Q: What is the target, and where does the binder sit on it? These are the starting sequences.

Target: MTLTLDQLPASYGIKKLCCYFNESDKVQVVRISNIQNWYLERVVFPQEDFLFEAPSKAELEVYQDATEGVQLLAKHSCSSLLVEEGHESKSAS

Starting nanobody: QLQLVESGGGLVQAGGSMRLSCAASRNSDILWMGWHRQAPGKQRELVAKILAGRPRYADSVKGRFTISRDNTKNTVYLQMNSLKVEDTAVYYCAAGYSAFIPPYWGQGTQVTVSS

Predicted starting complex, target first:
Amino acid sequence: MTLTLDQLPASYGIKKLCCYFNESDKVQVVRISNIQNWYLERVVFPQEDFLFEAPSKAELEVYQDATEGVQLLAKHSCSSLLVEEGHESKSAS
Amino acid sequence: QLQLVESGGGLVQAGGSMRLSCAASRNSDILWMGWHRQAPGKQRELVAKILAGRPRYADSVKGRFTISRDNTKNTVYLQMNSLKVEDTAVYYCAAGYSAFIPPYWGQGTQVTVSS
């Protein structure tokens, strides 16, 4: 079971399409919790692409399931996860 | 508002088997379900959980216990085989809507393994 992807509030006028790929063979849980009044949490299965919209300031936290809760593996700026549509995705690296 | 009701506990001899059940009052949106246990004088510990269809077990029960979930019945099961005296504890059902928010808990069911 996975949480439904939350829609970005209309008050965030600038939205970017992002993609996160789970390269591992393990289930991961991702979340965005650094944006005021907005929260995203999603299960990402092994080898799954997860497409989502987020403001450029958002940080995607990546967790792996563990016996004692979840373990933080990484944080990604959503600006580094942009889907390639012209110049933005190439300038992130 | 999520209510969890455990059943199936009791007394069993070492080497025996027992199956615990836990019915949830709602099925939709539950991310994970699992079982914890607490022996007298000890901290509550995870026994097994199932998150997004993937089971995970404490090392002490791997190979002996099996967790499964029937989403159509809002129910999680714990099959406990090759029971040992050290498995004696109160077993609590747990369920959560999020990986990061404290879970809902059942009332607990006593499992006693006699030698």
């Amino acid at each position: 079971m996975t949480l439904t992807l939350d829609q970005l509030p209309a008050s965030y006028g600038i939205k970017k399409l992002c993609c996160y790929f789970n390269e591992s063979d393990k289930v991961q849980v991702v979340r965005i919790s650094n944006i005021q009044n907005w929260y995203l949490e999603r299960v990402v299965f092994p080898q799954e692409d997860f497409l989502f919209e987020a403001p450029s300031k958002a940080e995607l936290e990546v967790y792996q399931d563990a016996t004692e809760g979840v373990q933080l593996l990484a944080k990604h700026s959503c600006s580094s996860l942009l889907v390639e549509e012209g110049h933005e995705s190439k300038s992130a690296s | 508002q999520l209510q969890l009701v455990e059943s199936g506990g009791g007394l069993v001899q070492a080497g025996g088997s027992m199956r615990l059940s836990c019915a949830a009052s709602r099925n939709s949106d539950i991310l994970w379900m699992g079982w914890h246990r607490q022996a007298p004088g000890k901290q509550r510990e995870l026994v097994a959980k199932i998150l997004a269809g993937r089971p995970r077990y404490a090392d002490s029960v791997k190979g002996r216990f099996t967790i499964s979930r029937d989403n159509t019945k809002n129910t999680v099961y714990l099959q406990m085989n090759s029971l040992k005296v050290e498995d004696t504890a109160v077993y609590y059902c747990a369920a959560g809507y999020s990986a990061f928010i404290p879970p809902y808990w059942g009332q607990g069911t006593q499992v006693t393994v006699s030698s």

A: It is a DUF1830 domain-containing protein from Oscillatoriales. The site spans strands and loops, mixing hydrophobic residues such as V27, V29 and V43 with the acidic E41 and D65. Numbering runs sequentially along each chain, not by an antibody scheme. Every structure and change in binding here is predicted rather than measured.

Q: With the starting nanobody as template, would you keep or drop a variant with R56Y and A99D? In CDR2, R56 forms a salt bridge with target D65; in CDR3, A99's backbone hydrogen-bonds to target E41.

A: Drop it; predicted binding suffers badly. No reliable pose emerges. Losing the salt bridge or placing an acid near E41 could be responsible.

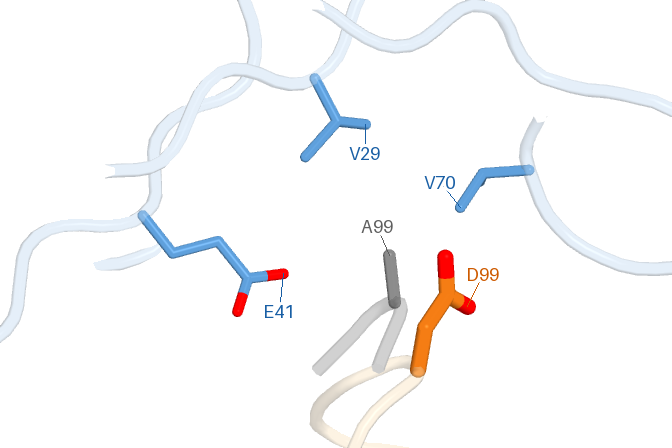
A99D overlaid on the template's pose, with the old side chain gray, the new one orange, and target V29, E41 and V70 blue. The close-ups each come from a single predicted structure, whose polar contacts are dashed; the description keeps to bonds found in a majority of the models.

Q: Is the D29N, L51F variant a poorer binder than the template? D29 in CDR1 grazes target M1, and L51 in CDR2 rests against target D65.

A: No, it is predicted to bind better, and becomes the template. N29 remains peripheral, while F51 reaches target V27, V29 and V70 as well as D65. Binder R54 gains contact with target P46, though K49 loses a hydrogen bond to target G69. The ring plausibly buries more hydrophobic surface, but neither mutation is tested alone.

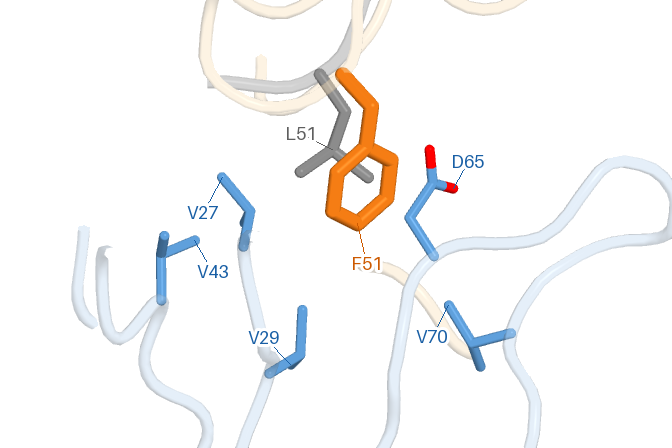
L51F among target V27, V29, V43, D65 and V70.

Q: Do A99I and F100Y in CDR3 weaken or strengthen the association? A99 now touches target V29 and V70, while F100 nestles among V29, R31, E41, Y63 and V70.

A: They weaken it greatly in the prediction, leaving no trustworthy pose. A branched side chain or an added hydroxyl may crowd this patch.

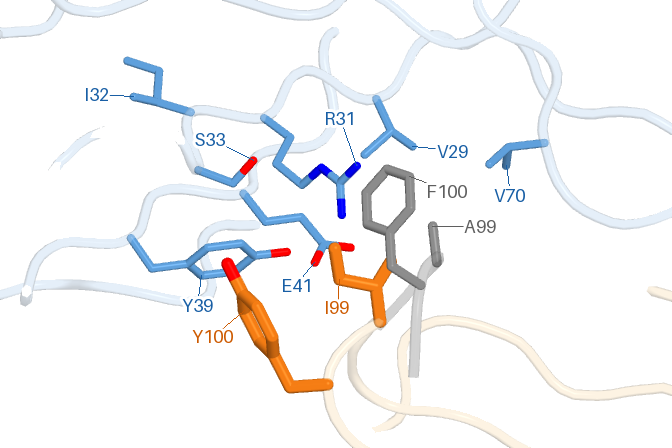
A99I and F100Y overlaid on the template's pose, near target V29, R31, E41 and V70.

Q: Which direction does binding move with F51Y and R56Q? F51 covers the target's three valines, and R56 pairs with its D65.

A: Downward, as modelled. The pose shifts: Y51 hydrogen-bonds to D65 and trades V29 and V70 for target V43 and F45, which binder A52 loses. Q56 meets target V27, and R54 gains a salt bridge to target E48. These contacts apparently fail to repay the losses.

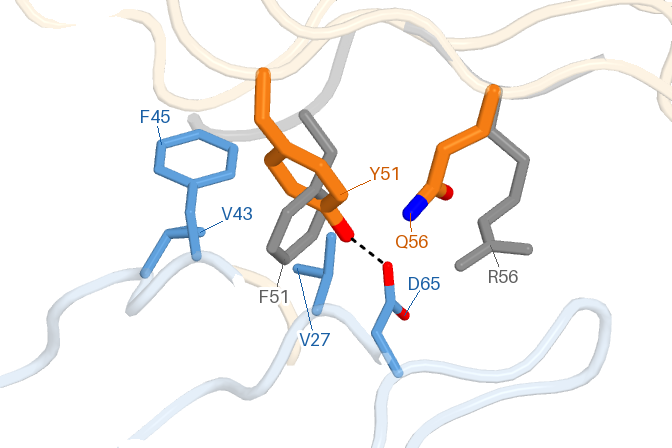
F51Y and R56Q near target V27, V43, F45 and D65, with the template overlaid on the new pose.

Q: After A52F and Y97N, does the nanobody bind more or less avidly? A52 in CDR2 lies against target V43 and F45; Y97 in CDR3 just brushes target L3.

A: Far less avidly, the prediction suggests, and its placement is uncertain. Phenylalanine may not fit where alanine does, though Y97 could also support its own loop.

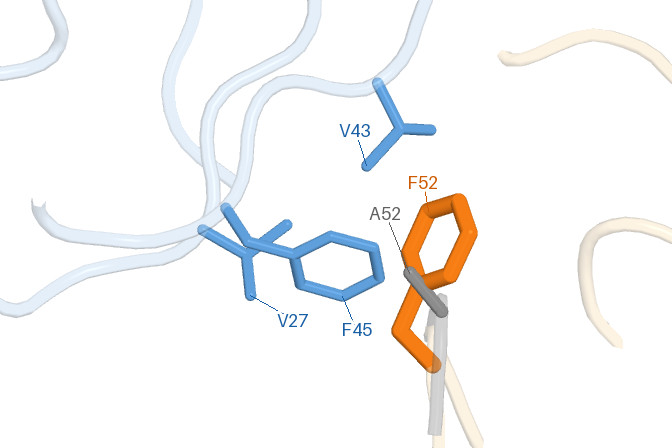
A52F beside target V27, V43 and F45.

Q: Would you keep or drop F51H with A52Y? Together, the old residues cover the target's valines and F45.

A: Drop it; computed binding falls sharply, with no dependable pose. Histidine is more polar than phenylalanine and tyrosine much larger than alanine, so either might spoil the hydrophobic fit.

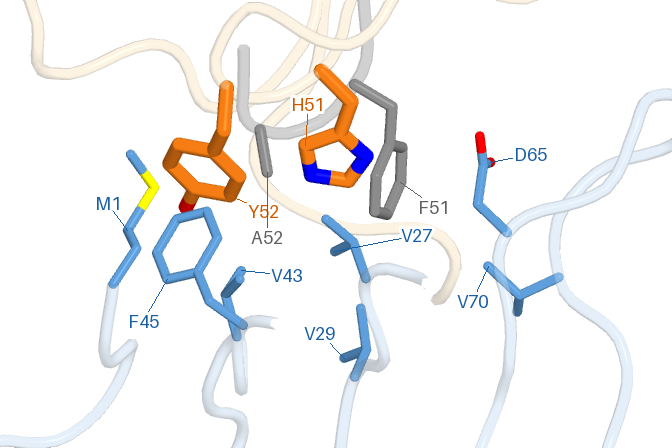
F51H and A52Y overlaid on the template's pose, near target V27, V29, V43 and F45.

Q: Is the L31M, R56N variant a poorer binder? L31 in CDR1 skims target E41 and V43, while R56 engages target D65 and A66.

A: Yes, it is predicted to be poorer. M31 sits more closely against E41 and V43, and N56 hydrogen-bonds to D65. That neutral bond may be an inadequate substitute for arginine's charge and packing.

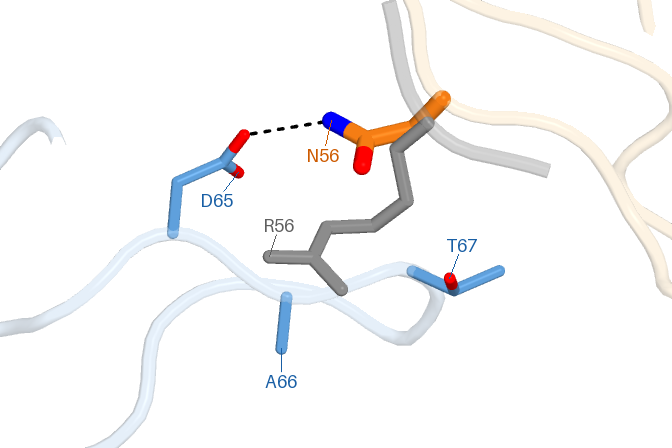
R56N beside target D65, A66 and T67.

Q: Do R56L and S98Y weaken or strengthen the association? R56 has its salt bridge to target D65, and S98 in CDR3 hydrogen-bonds to target E41.

A: They weaken the modelled association considerably. L56 hardly reaches target A66 and T67, and Y98 lies against target M1, L3 and E41 without the hydrogen bond. Binder F51, R54 and F100 all lose some packing, perhaps because the bulky tyrosine unseats the interface.

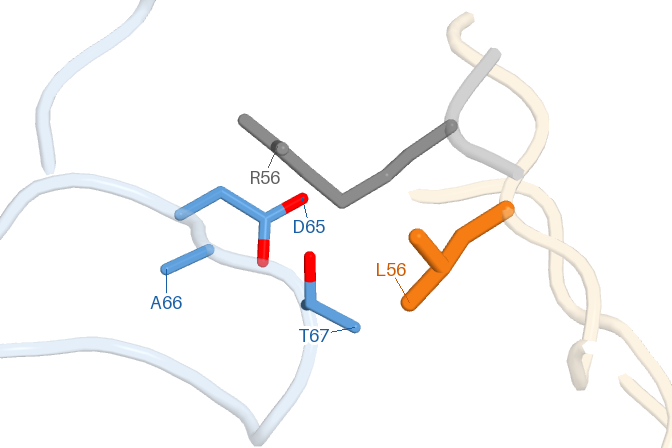
R56L near target D65, A66 and T67.

Q: Which way does binding move with R56H and F100W? R56 holds target D65, and F100 occupies the patch around target V29, R31 and Y63.

A: Steeply downward, by prediction. With no convincing pose the cause is uncertain, but tryptophan may be too large, and mostly neutral histidine is unlikely to preserve the salt bridge.

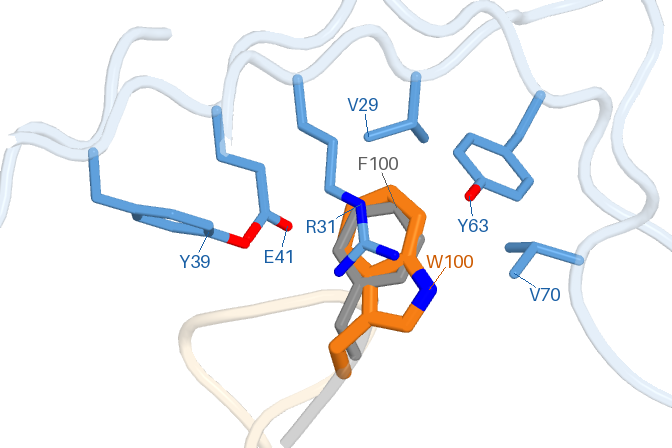
F100W among target V29, R31, Y39, E41, Y63 and V70.

Q: After R56L and A99P, is binding more or less avid? R56 contacts target D65 and A66; A99 touches target V29 and V70 and bonds through its backbone to E41.

A: More avid, according to the prediction, so this becomes the template. L56 settles against target A66 and T67, and P99 retains both valine contacts. The R56 salt bridge and A99 hydrogen bond are gone, so neither appears essential. Proline may stiffen CDR3 in a useful shape while leucine supplies packing. The contrast with R56L plus S98Y shows how much the accompanying mutation matters.

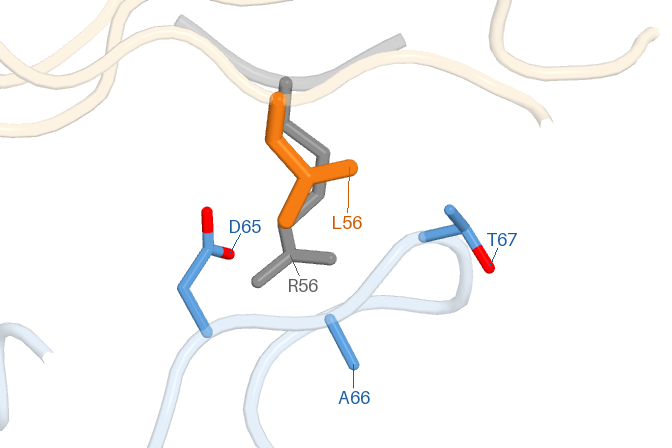
R56L with target D65, A66 and T67.

Q: Would you keep or drop R54K with S98G? R54 in CDR2 lies along target V27 and P46, and S98 bonds to target E41.

A: Drop it; expected binding is much worse. K54 keeps V27 but loses P46, and G98 makes no lasting contact. Reduced packing, the missing hydrogen bond and a floppier loop could all contribute.

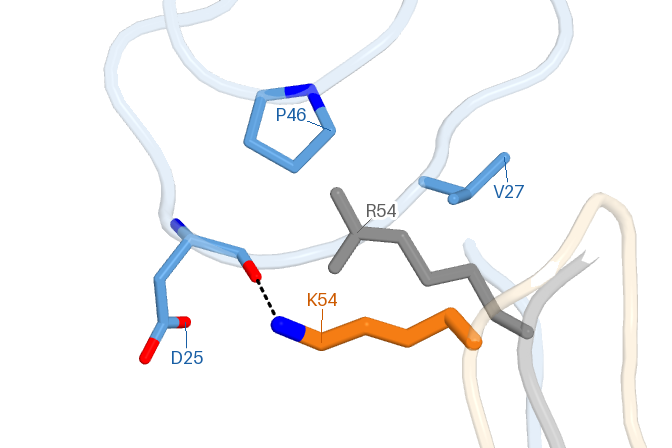
R54K beside target D25, V27 and P46.

Q: Is the F51I, S98H variant a poorer binder? F51 spans target V27, V29, D65 and V70, while S98 offers its hydroxyl to target E41.

A: Yes, far poorer in the prediction, with no well-defined pose. Isoleucine may lack the ring's reach, and histidine may not fit serine's space.

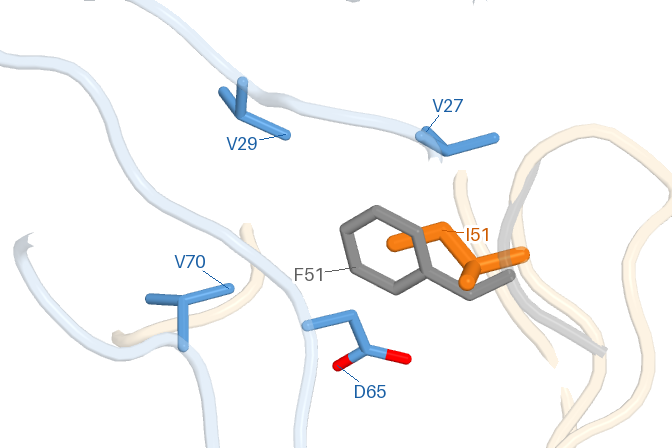
F51I overlaid on the template's pose, near target V27, V29, D65 and V70.

Q: Do F51L and I101E weaken or strengthen the association? F51 covers the target's valines, whereas I101 in CDR3 has no persistent target contact.

A: They are predicted to weaken it. L51 touches only target D65, against which binder K49 now also packs, and E101 stays unengaged. Losing the valines fits a role for the ring, although the added negative charge may also matter.

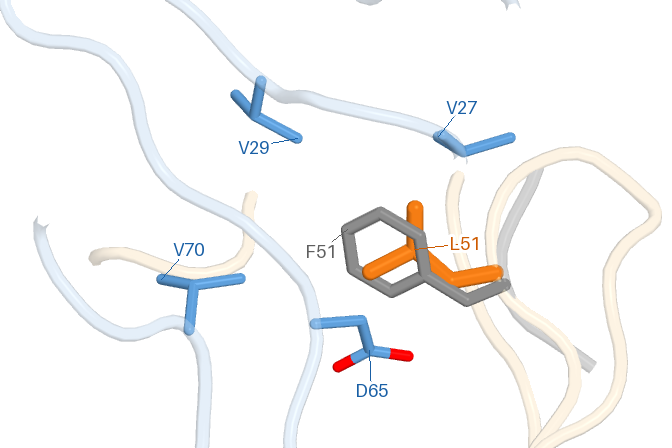
F51L beside target V27, V29, D65 and V70.

Q: After F51I and A52G, is binding more or less avid? F51 sits on that same valine patch, and A52 against target V43 and F45.

A: Much less avid, as computed, and the binder cannot be placed reliably. Both mutations remove nonpolar surface, and glycine may also loosen CDR2.

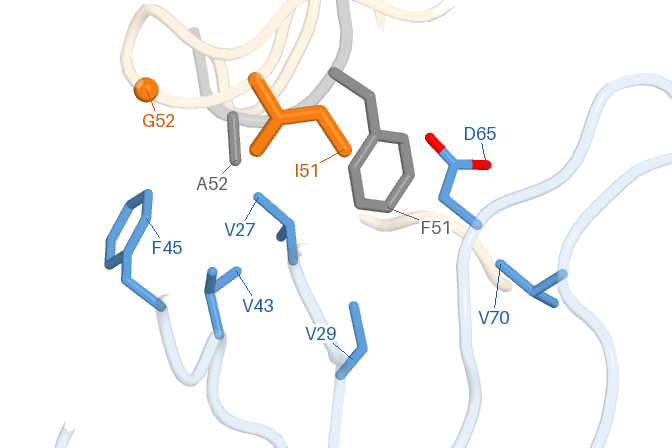
F51I and A52G with target V27, V29, V43, F45, D65 and V70.

Q: Which direction does binding take with F51Y and F100N? Both phenylalanines touch target V29 and V70, among other residues.

A: Sharply downward in the prediction, without a credible pose. Making both positions more polar probably suits the valines poorly, and asparagine cannot cover as much surface as a ring.

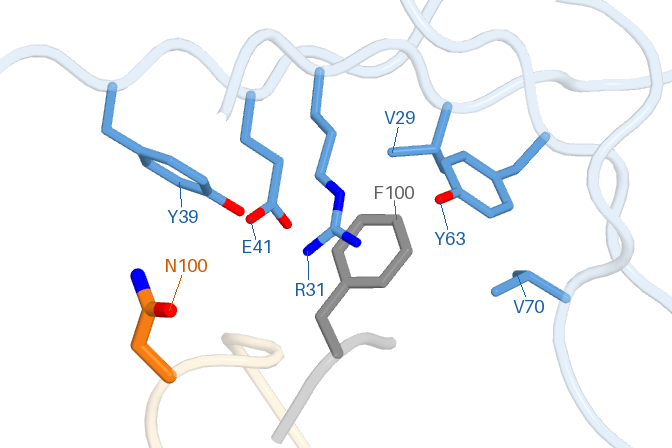
F100N overlaid on the template's pose, near target V29, R31, E41, Y63 and V70.

Q: Would you keep or drop K49F with L56I? In CDR2, K49 forms a salt bridge with target D65 and bonds to the backbone of A66, while L56 rests on A66 and T67.

A: Drop it; predicted binding suffers heavily, and no clear pose remains. Phenylalanine can make neither of lysine's polar interactions, a plausible cause, though isoleucine's different branching could contribute.

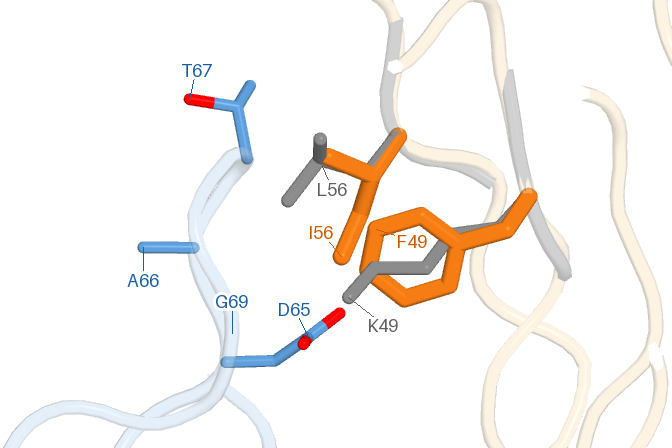
K49F and L56I overlaid on the template's pose, near target D65, A66, T67 and G69.

Q: Which design comes out best overall?

A: The one carrying D29N, L51F, R56L and A99P. It is predicted to bind far better than the start, with moderate confidence in its interface.

Final design: QLQLVESGGGLVQAGGSMRLSCAASRNSNILWMGWHRQAPGKQRELVAKIFAGRPLYADSVKGRFTISRDNTKNTVYLQMNSLKVEDTAVYYCAAGYSPFIPPYWGQGTQVTVSS

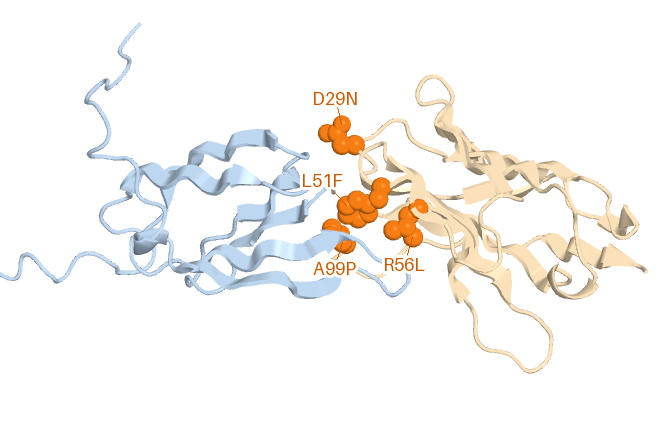
The final complex, with the target pale blue, the binder pale orange and the mutated side chains as orange spheres.

Q: What does this target want from a binder?

A: The predictions favor phenylalanines at binder positions 51 and 100, sharing the hydrophobic surface around target V29 and V70. Around them, they favor K49 and S98 as polar partners for target D65 and E41, a small A52 against V43 and F45, and a long R54 reaching V27 and P46. Nonpolar L56 and P99 are favored as a pair.

They disfavor variants that shrink, enlarge or add polarity to either ring, resize position 52 or 98, replace K49, or put an acidic or branched side chain at 99. Because every variant carries two mutations, these preferences for individual positions remain inferences.